Student: The target is an integron gene cassette protein from Gammaproteobacteria: MTPLEKVEALYEELVVSYGDGRQREIRAASKLLLIALFELKEHDNRGWQDLVEDHVRMLRDEPERYRRLIDANRGRTKGLGLEDADLQDFVA

The starting design is an 89-residue minibinder: SKEELERERLVQEIAEELAKLIADPNITDEEIKALVKAGAERIAREIKSKKHAIQSIYRLYKALRKRVKDEDKMSVVRAEARRQILKLQ

In silico complex, binder last:
């Protein structure tokens, strides 16, 4: 299971935990966002804002490209070398 | 191969030059971004294969990580290197 697939599984678990509540998907995604932003700021303290802004910009302006970024990180690495897997992770 | 050795030589040359400039204690984050952007653009001009240029920009980041000890500066380098790779993709 790839790292992104683990995150997706956690997201699904969170959605289920809200039962029949309204906006379950938004609430689950919001909790993931809180932790992601906090940890990025903690560990990537000068570049984190550019990283987040770049994600928002790509999702807003190039949604099909953003979907391809997700698909690449959900699937198996295509190369046999370590660099291909690391590169896909680096650009996520 | 000779092409791989030449690409690696280019990457290490750029990394050495940039690391010296980034070591300046007065350098700003905007200056760091400009240097990384310039290094990535040089790689993109000199390496015709888009795939190899992308790989070489990633290797430039790794080479800088070995030379630049300041983690805060490397946070800025990382963000800009990522941006440059995505620009070519």
């Amino acid at each position: 299971m790839t790292p992104l697939e683990k995150v997706e599984a956690l997201y699904e678990e969170l959605v289920v935990s809200y039962g029949d509540g309204r906006q379950r998907e938004i609430r689950a995604a919001s909790k993931l966002l809180l932790i992601a932003l906090f940890e990025l700021k903690e560990h990537d303290n000068r570049g984190w804002q550019d990283l987040v802004e770049d994600h928002v910009r790509m999702l807003r302006d190039e949604p099909e490209r953003y979907r391809r970024l997700i698909d690449a990180n959900r699937g198996r690495t295509k190369g046999l070398g370590l660099e291909d897997a690391d590169l896909q992770d680096f650009v996520a | 191969s000779k092409e791989e050795l030449e690409r690696e030589r280019l990457v290490q040359e750029i990394a050495e030059e940039l690391a010296k400039l980034i070591a300046d204690p007065n350098i700003t984050d905007e200056e760091i971004k400009a240097l990384v952007k310039a290094g990535a653009e040089r790689i993109a001009r000199e390496i015709k294969s888009k795939k190899h240029a992308i790989q070489s920009i990633y290797r430039l980041y790794k080479a800088l990580r070995k030379r630049v000890k300041d983690e805060d500066k490397m946070s800025v380098v990382r963000a800009e290197a990522r941006r440059q790779i995505l620009k070519l993709q």

Where do they meet?

Tutor: The binder's third and fourth helices cover the target's hydrophobic Leu51, Met58, Leu87, Phe90 and Val91, with charged residues such as Arg46, Asp50 and Asp54 nearby. All structures and binding changes here are computed, not measured. Mutated residues are always the binder's, and the partners they touch are the target's.

Student: The first round puts arginine in place of Lys62, which pairs with Glu83, and serine in place of Ala81, which touches Phe90. How does predicted affinity change?

Tutor: It falls sharply, and no reliable complex emerges. Arginine keeps the charge, so polar serine beside Phe90 is a suspect, though the mutations are not separated.

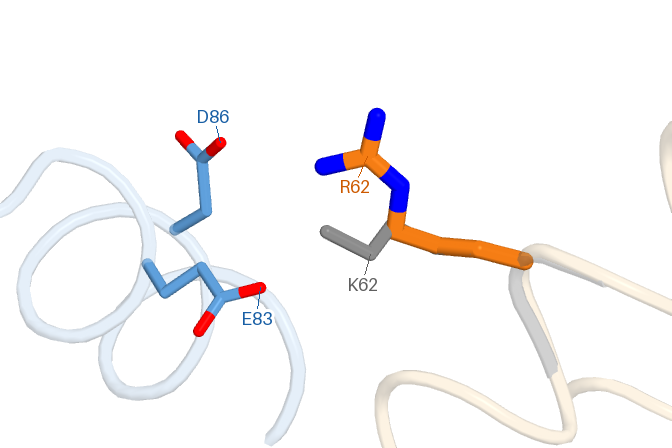
Arginine in place of Lys62, overlaid on the starting pose near target Glu83 and Asp86, with the old side chain gray, the new orange and target residues blue. Throughout, dashed lines are the polar contacts of just the one model drawn; a bond that most other predictions lack is treated as absent in the text.

Student: Is predicted binding enhanced by asparagine in place of Asp72, which contacts Asn45 and Arg46, and arginine in place of Ala81, beside Phe90?

Tutor: No, it is greatly diminished, with no dependable pose. Both rounds alter Ala81, so that spot may need something small and nonpolar.

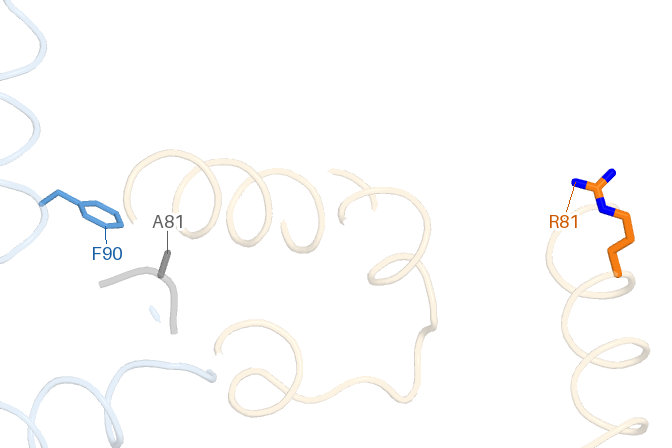
Arginine in place of Ala81, overlaid on the starting pose beside target Phe90.

Student: Next come tryptophan in place of Tyr61, arginine in place of Leu86 and isoleucine in place of Gln89. Tyr61 touches Phe90; Leu86 meets Met58, Val91 and Arg65; Gln89 grazes Arg65. My colleague expects poorer binding. Do you?

Tutor: No, it is predicted to bind more strongly, and becomes the current lead. Trp61 stays on Phe90. Arg86 keeps Met58 and Arg65 while hydrogen-bonding to His55 and the backbone of Val91 and Ala92. Ile89 nestles among Arg68, Leu69, Leu82 and Val91. The pose shifts, bringing binder Lys50 and Lys51 onto target Leu80. The added hydrogen bonds and hydrophobic burial may both help.

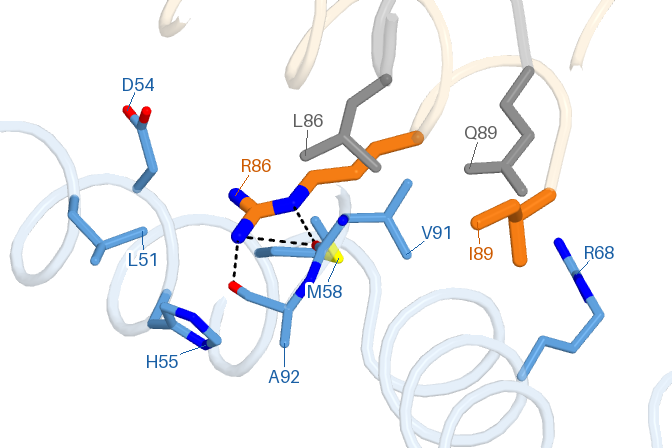
Arginine in place of Leu86 and isoleucine in place of Gln89, with target His55, Met58, Arg68 and Val91.

Student: Take glutamate in place of Asp72, tryptophan in place of Ile85 and arginine in place of Lys87. The old residues meet Arg46, the Phe90–Val91 pair and Arg65, respectively. Does this favour binding?

Tutor: The prediction is about level, so the lead stays. Those contacts persist and Trp85 also reaches Leu80, but binder Lys50 loses Leu80 and Arg78 loses Phe90. Gains and losses may cancel.

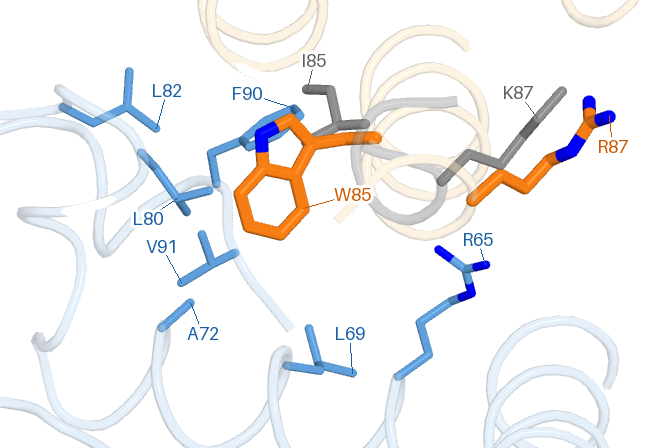
Tryptophan in place of Ile85 and arginine in place of Lys87, with target Arg65, Leu80, Phe90 and Val91.

Student: Consider leucine in place of Ile54, which touches Leu80; lysine in place of Asp72, which pairs with Arg46; and alanine in place of Leu88, which grazes Arg65 and Leu80. Improvement or regression?

Tutor: Neither; it is predicted to perform on par, and is not kept. All three new residues make only glancing contact. Binder Glu71 picks up Arg46, perhaps compensating for the lost salt bridge.

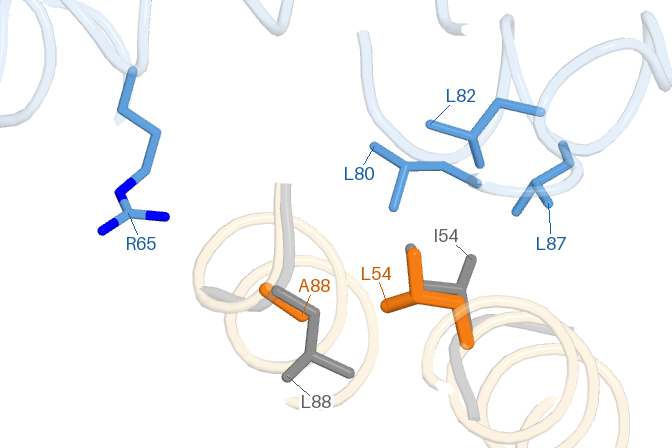
Leucine in place of Ile54 and alanine in place of Leu88, with target Arg65 and Leu80.

Student: Lys51 lies against Leu80 and Gly81, while Arg82 touches Leu51, Val91 and the Phe90 backbone. What follows from glutamate in place of Lys51 and histidine in place of Arg82?

Tutor: Predicted affinity drops steeply. Both keep their partners, and His82 even adds backbone hydrogen bonds, so their contacts don't explain it. Losing two positive charges against an acidic target may matter.

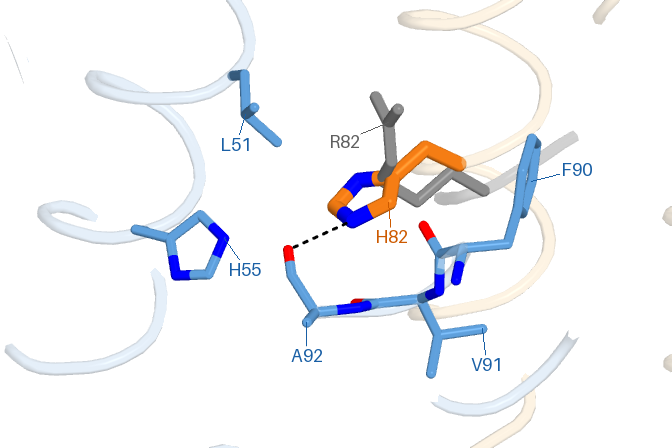
Histidine in place of Arg82, with target Leu51, Phe90, Val91 and Ala92.

Student: Now phenylalanine in place of Tyr58, tyrosine in place of Trp61 and alanine in place of Ile89. Tyr58 touches Leu87 and Phe90, Trp61 touches Phe90, and Ile89 sits among Arg68, Leu69, Leu82 and Val91. Is binding enhanced?

Tutor: No, it is predicted to be much weaker. Both rings still reach Phe90, but Ala89 makes only a backbone hydrogen bond to Arg65. Vacating that hydrophobic niche is a plausible cause.

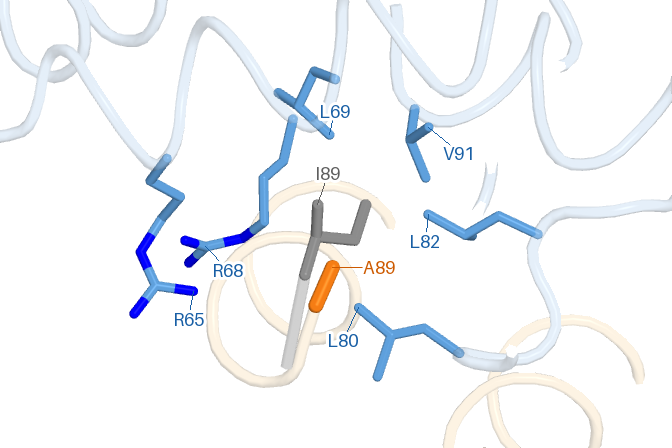
Alanine in place of Ile89, with target Arg65, Arg68, Leu69, Leu82 and Val91.

Student: Lys50 and Lys51 lean on Leu80, and Asp72 pairs with Arg46. My colleague expects poorer binding with glutamine in place of Lys50 and asparagine in place of both Lys51 and Asp72. Is that so?

Tutor: The prediction agrees, by a wide margin, and offers no trustworthy pose. Lysine's long hydrocarbon stem may cover Leu80 better than these shorter amides do.

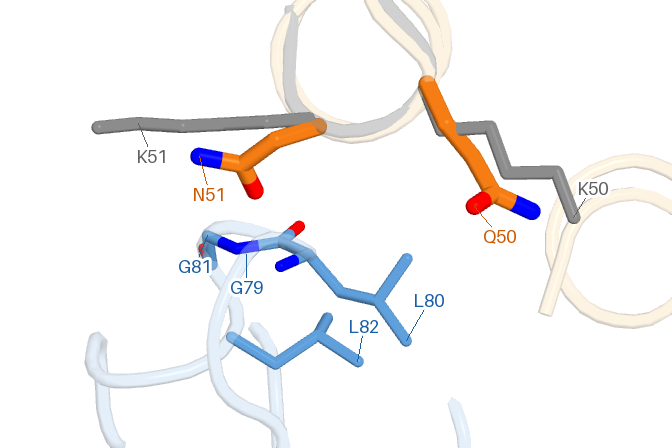
Glutamine in place of Lys50 and asparagine in place of Lys51, overlaid on the lead's pose near target Leu80 and Gly81.

Student: What about leucine in place of Tyr58, with glycine in place of both Arg78 and Lys87? Tyr58 meets Leu87 and Phe90, Arg78 meets Asp44 and Phe90, and Lys87 meets Arg65. Favourable or not?

Tutor: Strongly unfavourable, as modelled. Leu58 keeps its partners and Gly87 its backbone bond, but Gly78 loses the Asp44 salt bridge and only brushes Phe90. Two glycines could also loosen the helix.

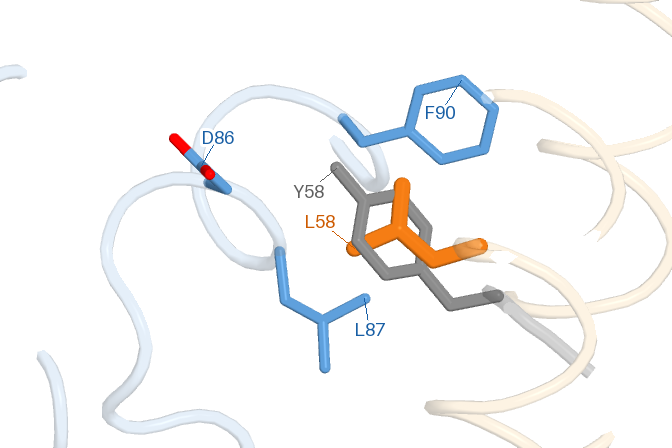
Leucine in place of Tyr58, with target Asp86, Leu87 and Phe90.

Student: Try threonine in place of Ile85, which covers Phe90 and Val91, and serine in place of Arg86, which reaches His55, Met58, Arg65, Val91 and Ala92. Improvement or regression?

Tutor: A predicted regression. Thr85 loses Val91, and Ser86 retains only the backbone bond to Arg65. Both seem too short to span the gap.

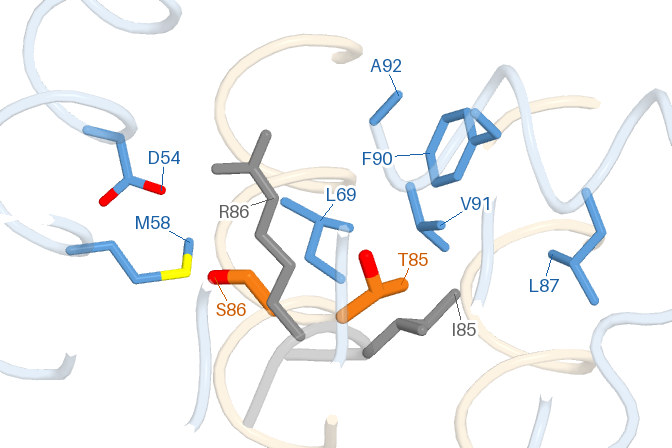
Threonine in place of Ile85 and serine in place of Arg86, with target Met58, Phe90, Val91 and Ala92.

Student: With those same Arg78, Arg86 and Lys87 contacts in the lead, how does affinity respond to leucine in place of Arg78, glutamate in place of Arg86 and methionine in place of Lys87?

Tutor: Predicted affinity plunges, leaving no convincing complex. Three positive charges go, and glutamate cannot donate arginine's hydrogen bonds. It might also repel target Asp54.

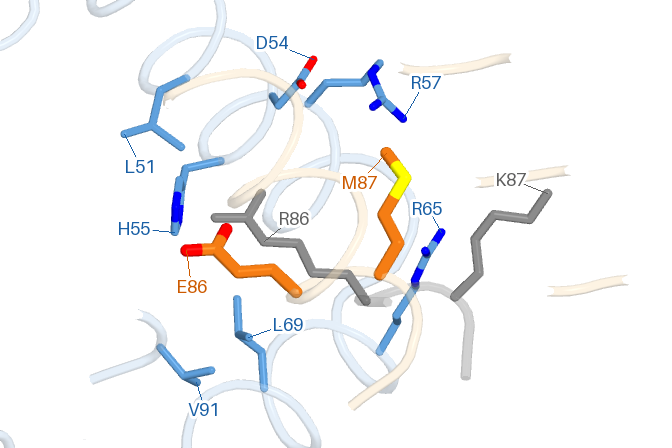
Glutamate in place of Arg86 and methionine in place of Lys87, with target Asp54, His55 and Arg65.

Student: Is binding enhanced by phenylalanine in place of Tyr58, on Leu87 and Phe90, and valine in place of Ala63, which has no steady partner?

Tutor: Yes, the prediction improves, making this the current lead. Phe58 adds Asp86, binder Ile54 regains Leu87, and Val63 makes no lasting contact. Dropping the hydroxyl may suit this greasy patch, though valine could act indirectly. The earlier loss with Phe58 probably came from its accompanying mutations.

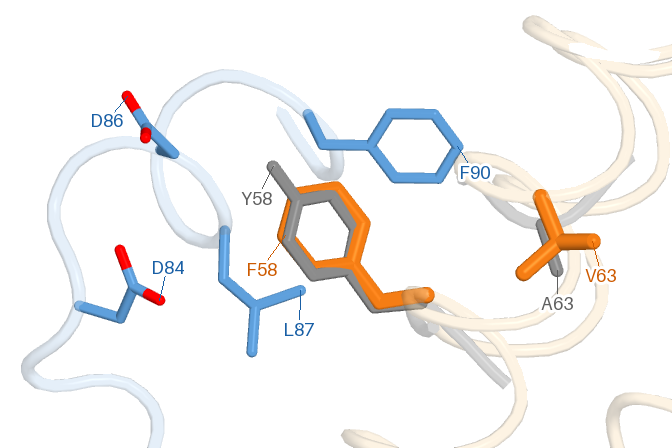
Phenylalanine in place of Tyr58 and valine in place of Ala63, with target Asp86, Leu87 and Phe90.

Student: Next are leucine in place of Ala19 and lysine in place of both Asp72 and Val76. Only Asp72 has a steady partner, Arg46. My colleague expects weaker binding. Your opinion?

Tutor: It is predicted to bind more strongly, and takes over as the current lead. Lys76 forms a salt bridge with Asp50, Lys72 only skims Arg46, and Leu19 has no stable contact. The new bridge is the likeliest contributor, since Lys72 appeared earlier without a net gain.

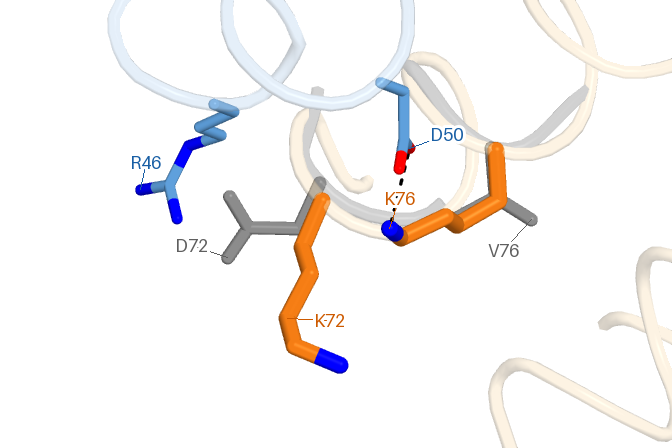
Lysine in place of Asp72 and Val76, with target Arg46 and Asp50.

Student: Trp61 touches Phe90, and Arg82 now spans Leu51, Phe90 and Val91. Do tyrosine in place of Trp61 and asparagine in place of Arg82 favour binding?

Tutor: They heavily disfavour it in the prediction. Tyr61 keeps Phe90, but Asn82 loses Leu51 and Val91, suggesting that reach matters. The smaller ring may contribute too.

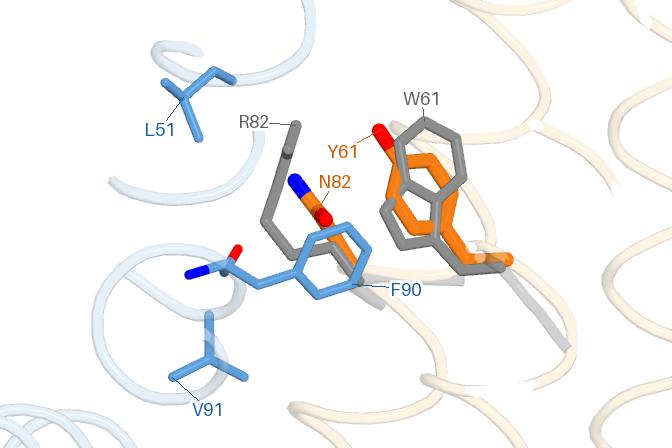
Tyrosine in place of Trp61 and asparagine in place of Arg82, with target Leu51, Phe90 and Val91.

Student: And tyrosine in place of Arg78, now touching just Phe90, with glutamine in place of that same Arg82? Improvement or regression?

Tutor: A large predicted regression. Tyr78 keeps Phe90 and Gln82 hydrogen-bonds to its backbone, but Leu51 and Val91 are lost again. Since histidine kept those contacts and also fared poorly, arginine's charge may count alongside its length.

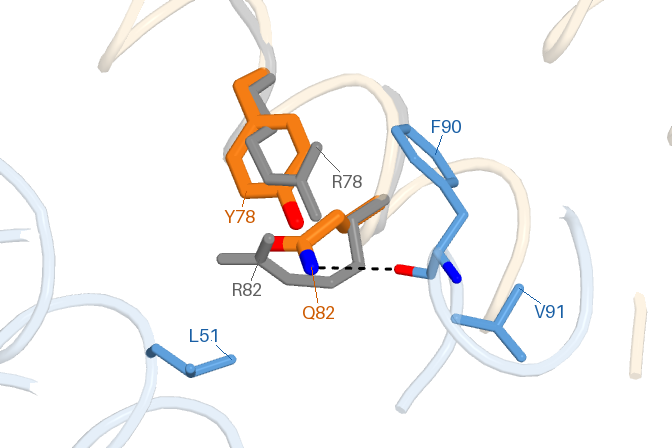
Tyrosine in place of Arg78 and glutamine in place of Arg82, with target Leu51, Phe90 and Val91.

Student: Ile54 touches Leu80 and Leu87; Phe58 touches Asp86, Leu87 and Phe90; Lys76 pairs with Asp50. What results from glutamate in place of Ile54, histidine in place of Phe58 and valine in place of Lys76?

Tutor: Predicted affinity falls a long way, without a credible pose. Polar groups probably suit the leucine patch badly, and valine cannot form the salt bridge.

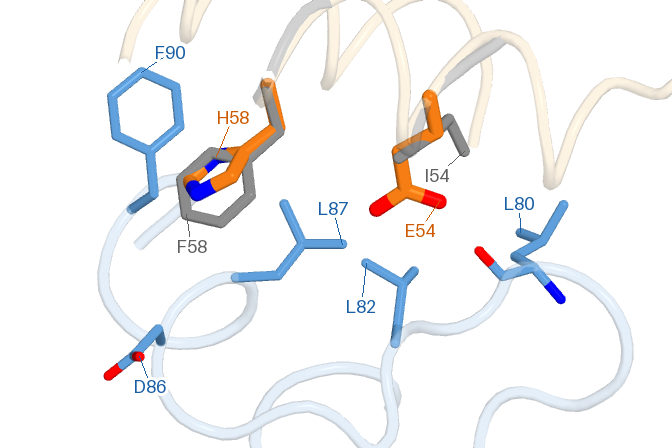
Glutamate in place of Ile54 and histidine in place of Phe58, overlaid on the lead's pose near target Leu80, Leu87 and Phe90.

Student: Is binding enhanced by tyrosine in place of Ile85, on Phe90 and Val91, and asparagine in place of Lys87, backbone-bonded to Arg65?

Tutor: No, predicted binding is far weaker and the pose uncertain. Tryptophan was tolerated at 85, so bulk alone is an unlikely cause. A buried hydroxyl or the lost charge might be responsible.

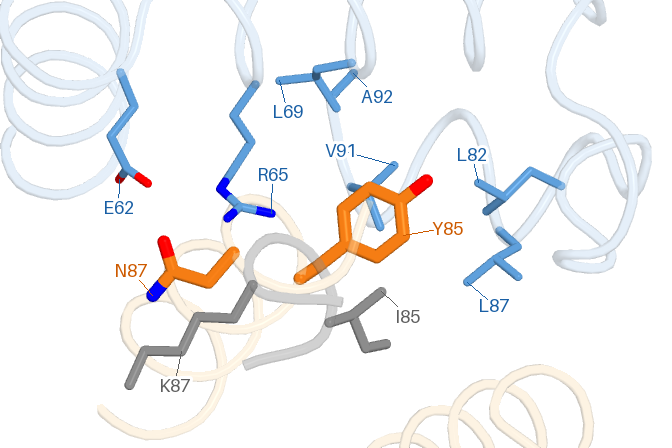
Tyrosine in place of Ile85 and asparagine in place of Lys87, overlaid on the lead's pose near target Glu62, Arg65 and Val91.

Student: Arg82, Arg86 and Ile89 all contact Val91, and also Leu51, His55 and Leu69, respectively. My colleague expects poorer binding with valine in place of both arginines and tryptophan in place of Ile89. Agreed?

Tutor: Yes, it is predicted to be much poorer, with no settled pose. Valine lacks arginine's reach and hydrogen-bond donors, and tryptophan may overfill the niche.

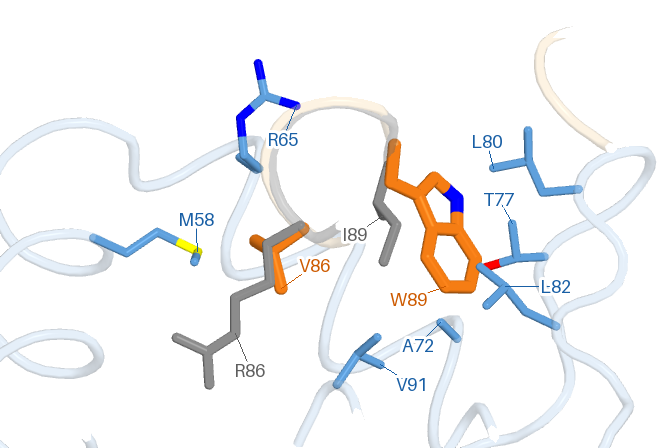
Valine in place of Arg86 and tryptophan in place of Ile89, overlaid on the lead's pose near target Met58, Leu82 and Val91.

Student: Take histidine in place of Lys76, tyrosine in place of Arg78 and leucine in place of Lys87, whose partners are Asp50, Phe90 and Arg65. Favourable or not?

Tutor: The prediction strongly disfavours it. Tyr78 and Leu87 keep their contacts, but His76 loses Asp50, and binder Ser75 releases Arg46. Shedding positive charge may again be costly.

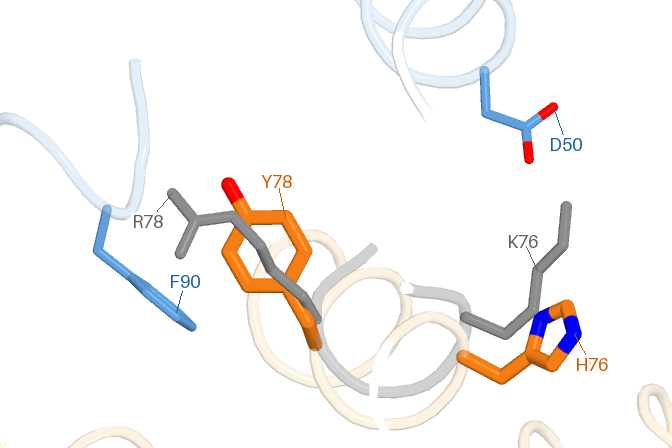
Histidine in place of Lys76 and tyrosine in place of Arg78, with target Asp50 and Phe90.

Student: Which design comes out best?

Tutor: The one carrying Leu19, Phe58, Trp61, Val63, Lys72, Lys76, Arg86 and Ile89. It has a confidently modelled interface and far better predicted binding than the start: SKEELERERLVQEIAEELLKLIADPNITDEEIKALVKAGAERIAREIKSKKHAIQSIFRLWKVLRKRVKDEKKMSKVRAEARRQIRKLI

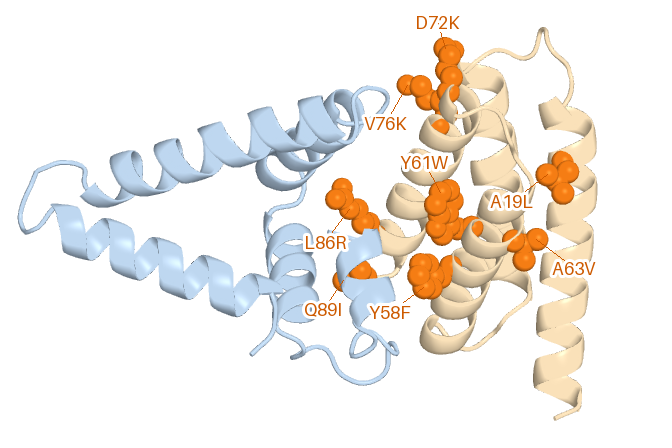
The final complex, with the target pale blue, the binder pale orange and side chains that differ from the start as orange spheres.

Student: So what does this target want?

Tutor: The predictions favour hydrophobic cover for target Leu80, Leu87, Phe90 and Val91, supplied by binder Ile54, Phe58, Trp61, a small Ala81 and Ile85, with Ile89 filling the niche by target Leu69. They also favour long, positive side chains: binder Arg82 across target Leu51 and Val91, Arg86 bonding to His55 and the target's terminal backbone, and Lys76 and Arg83 facing Asp50 and Asp54. Position 72 seems more forgiving. Since mutations came in groups, individual roles remain inferences, but the predictions argue against shortening the arginines at 82 and 86, stripping positive charge from 50, 51, 76, 78 or 87, and placing polar groups on the hydrophobic patch.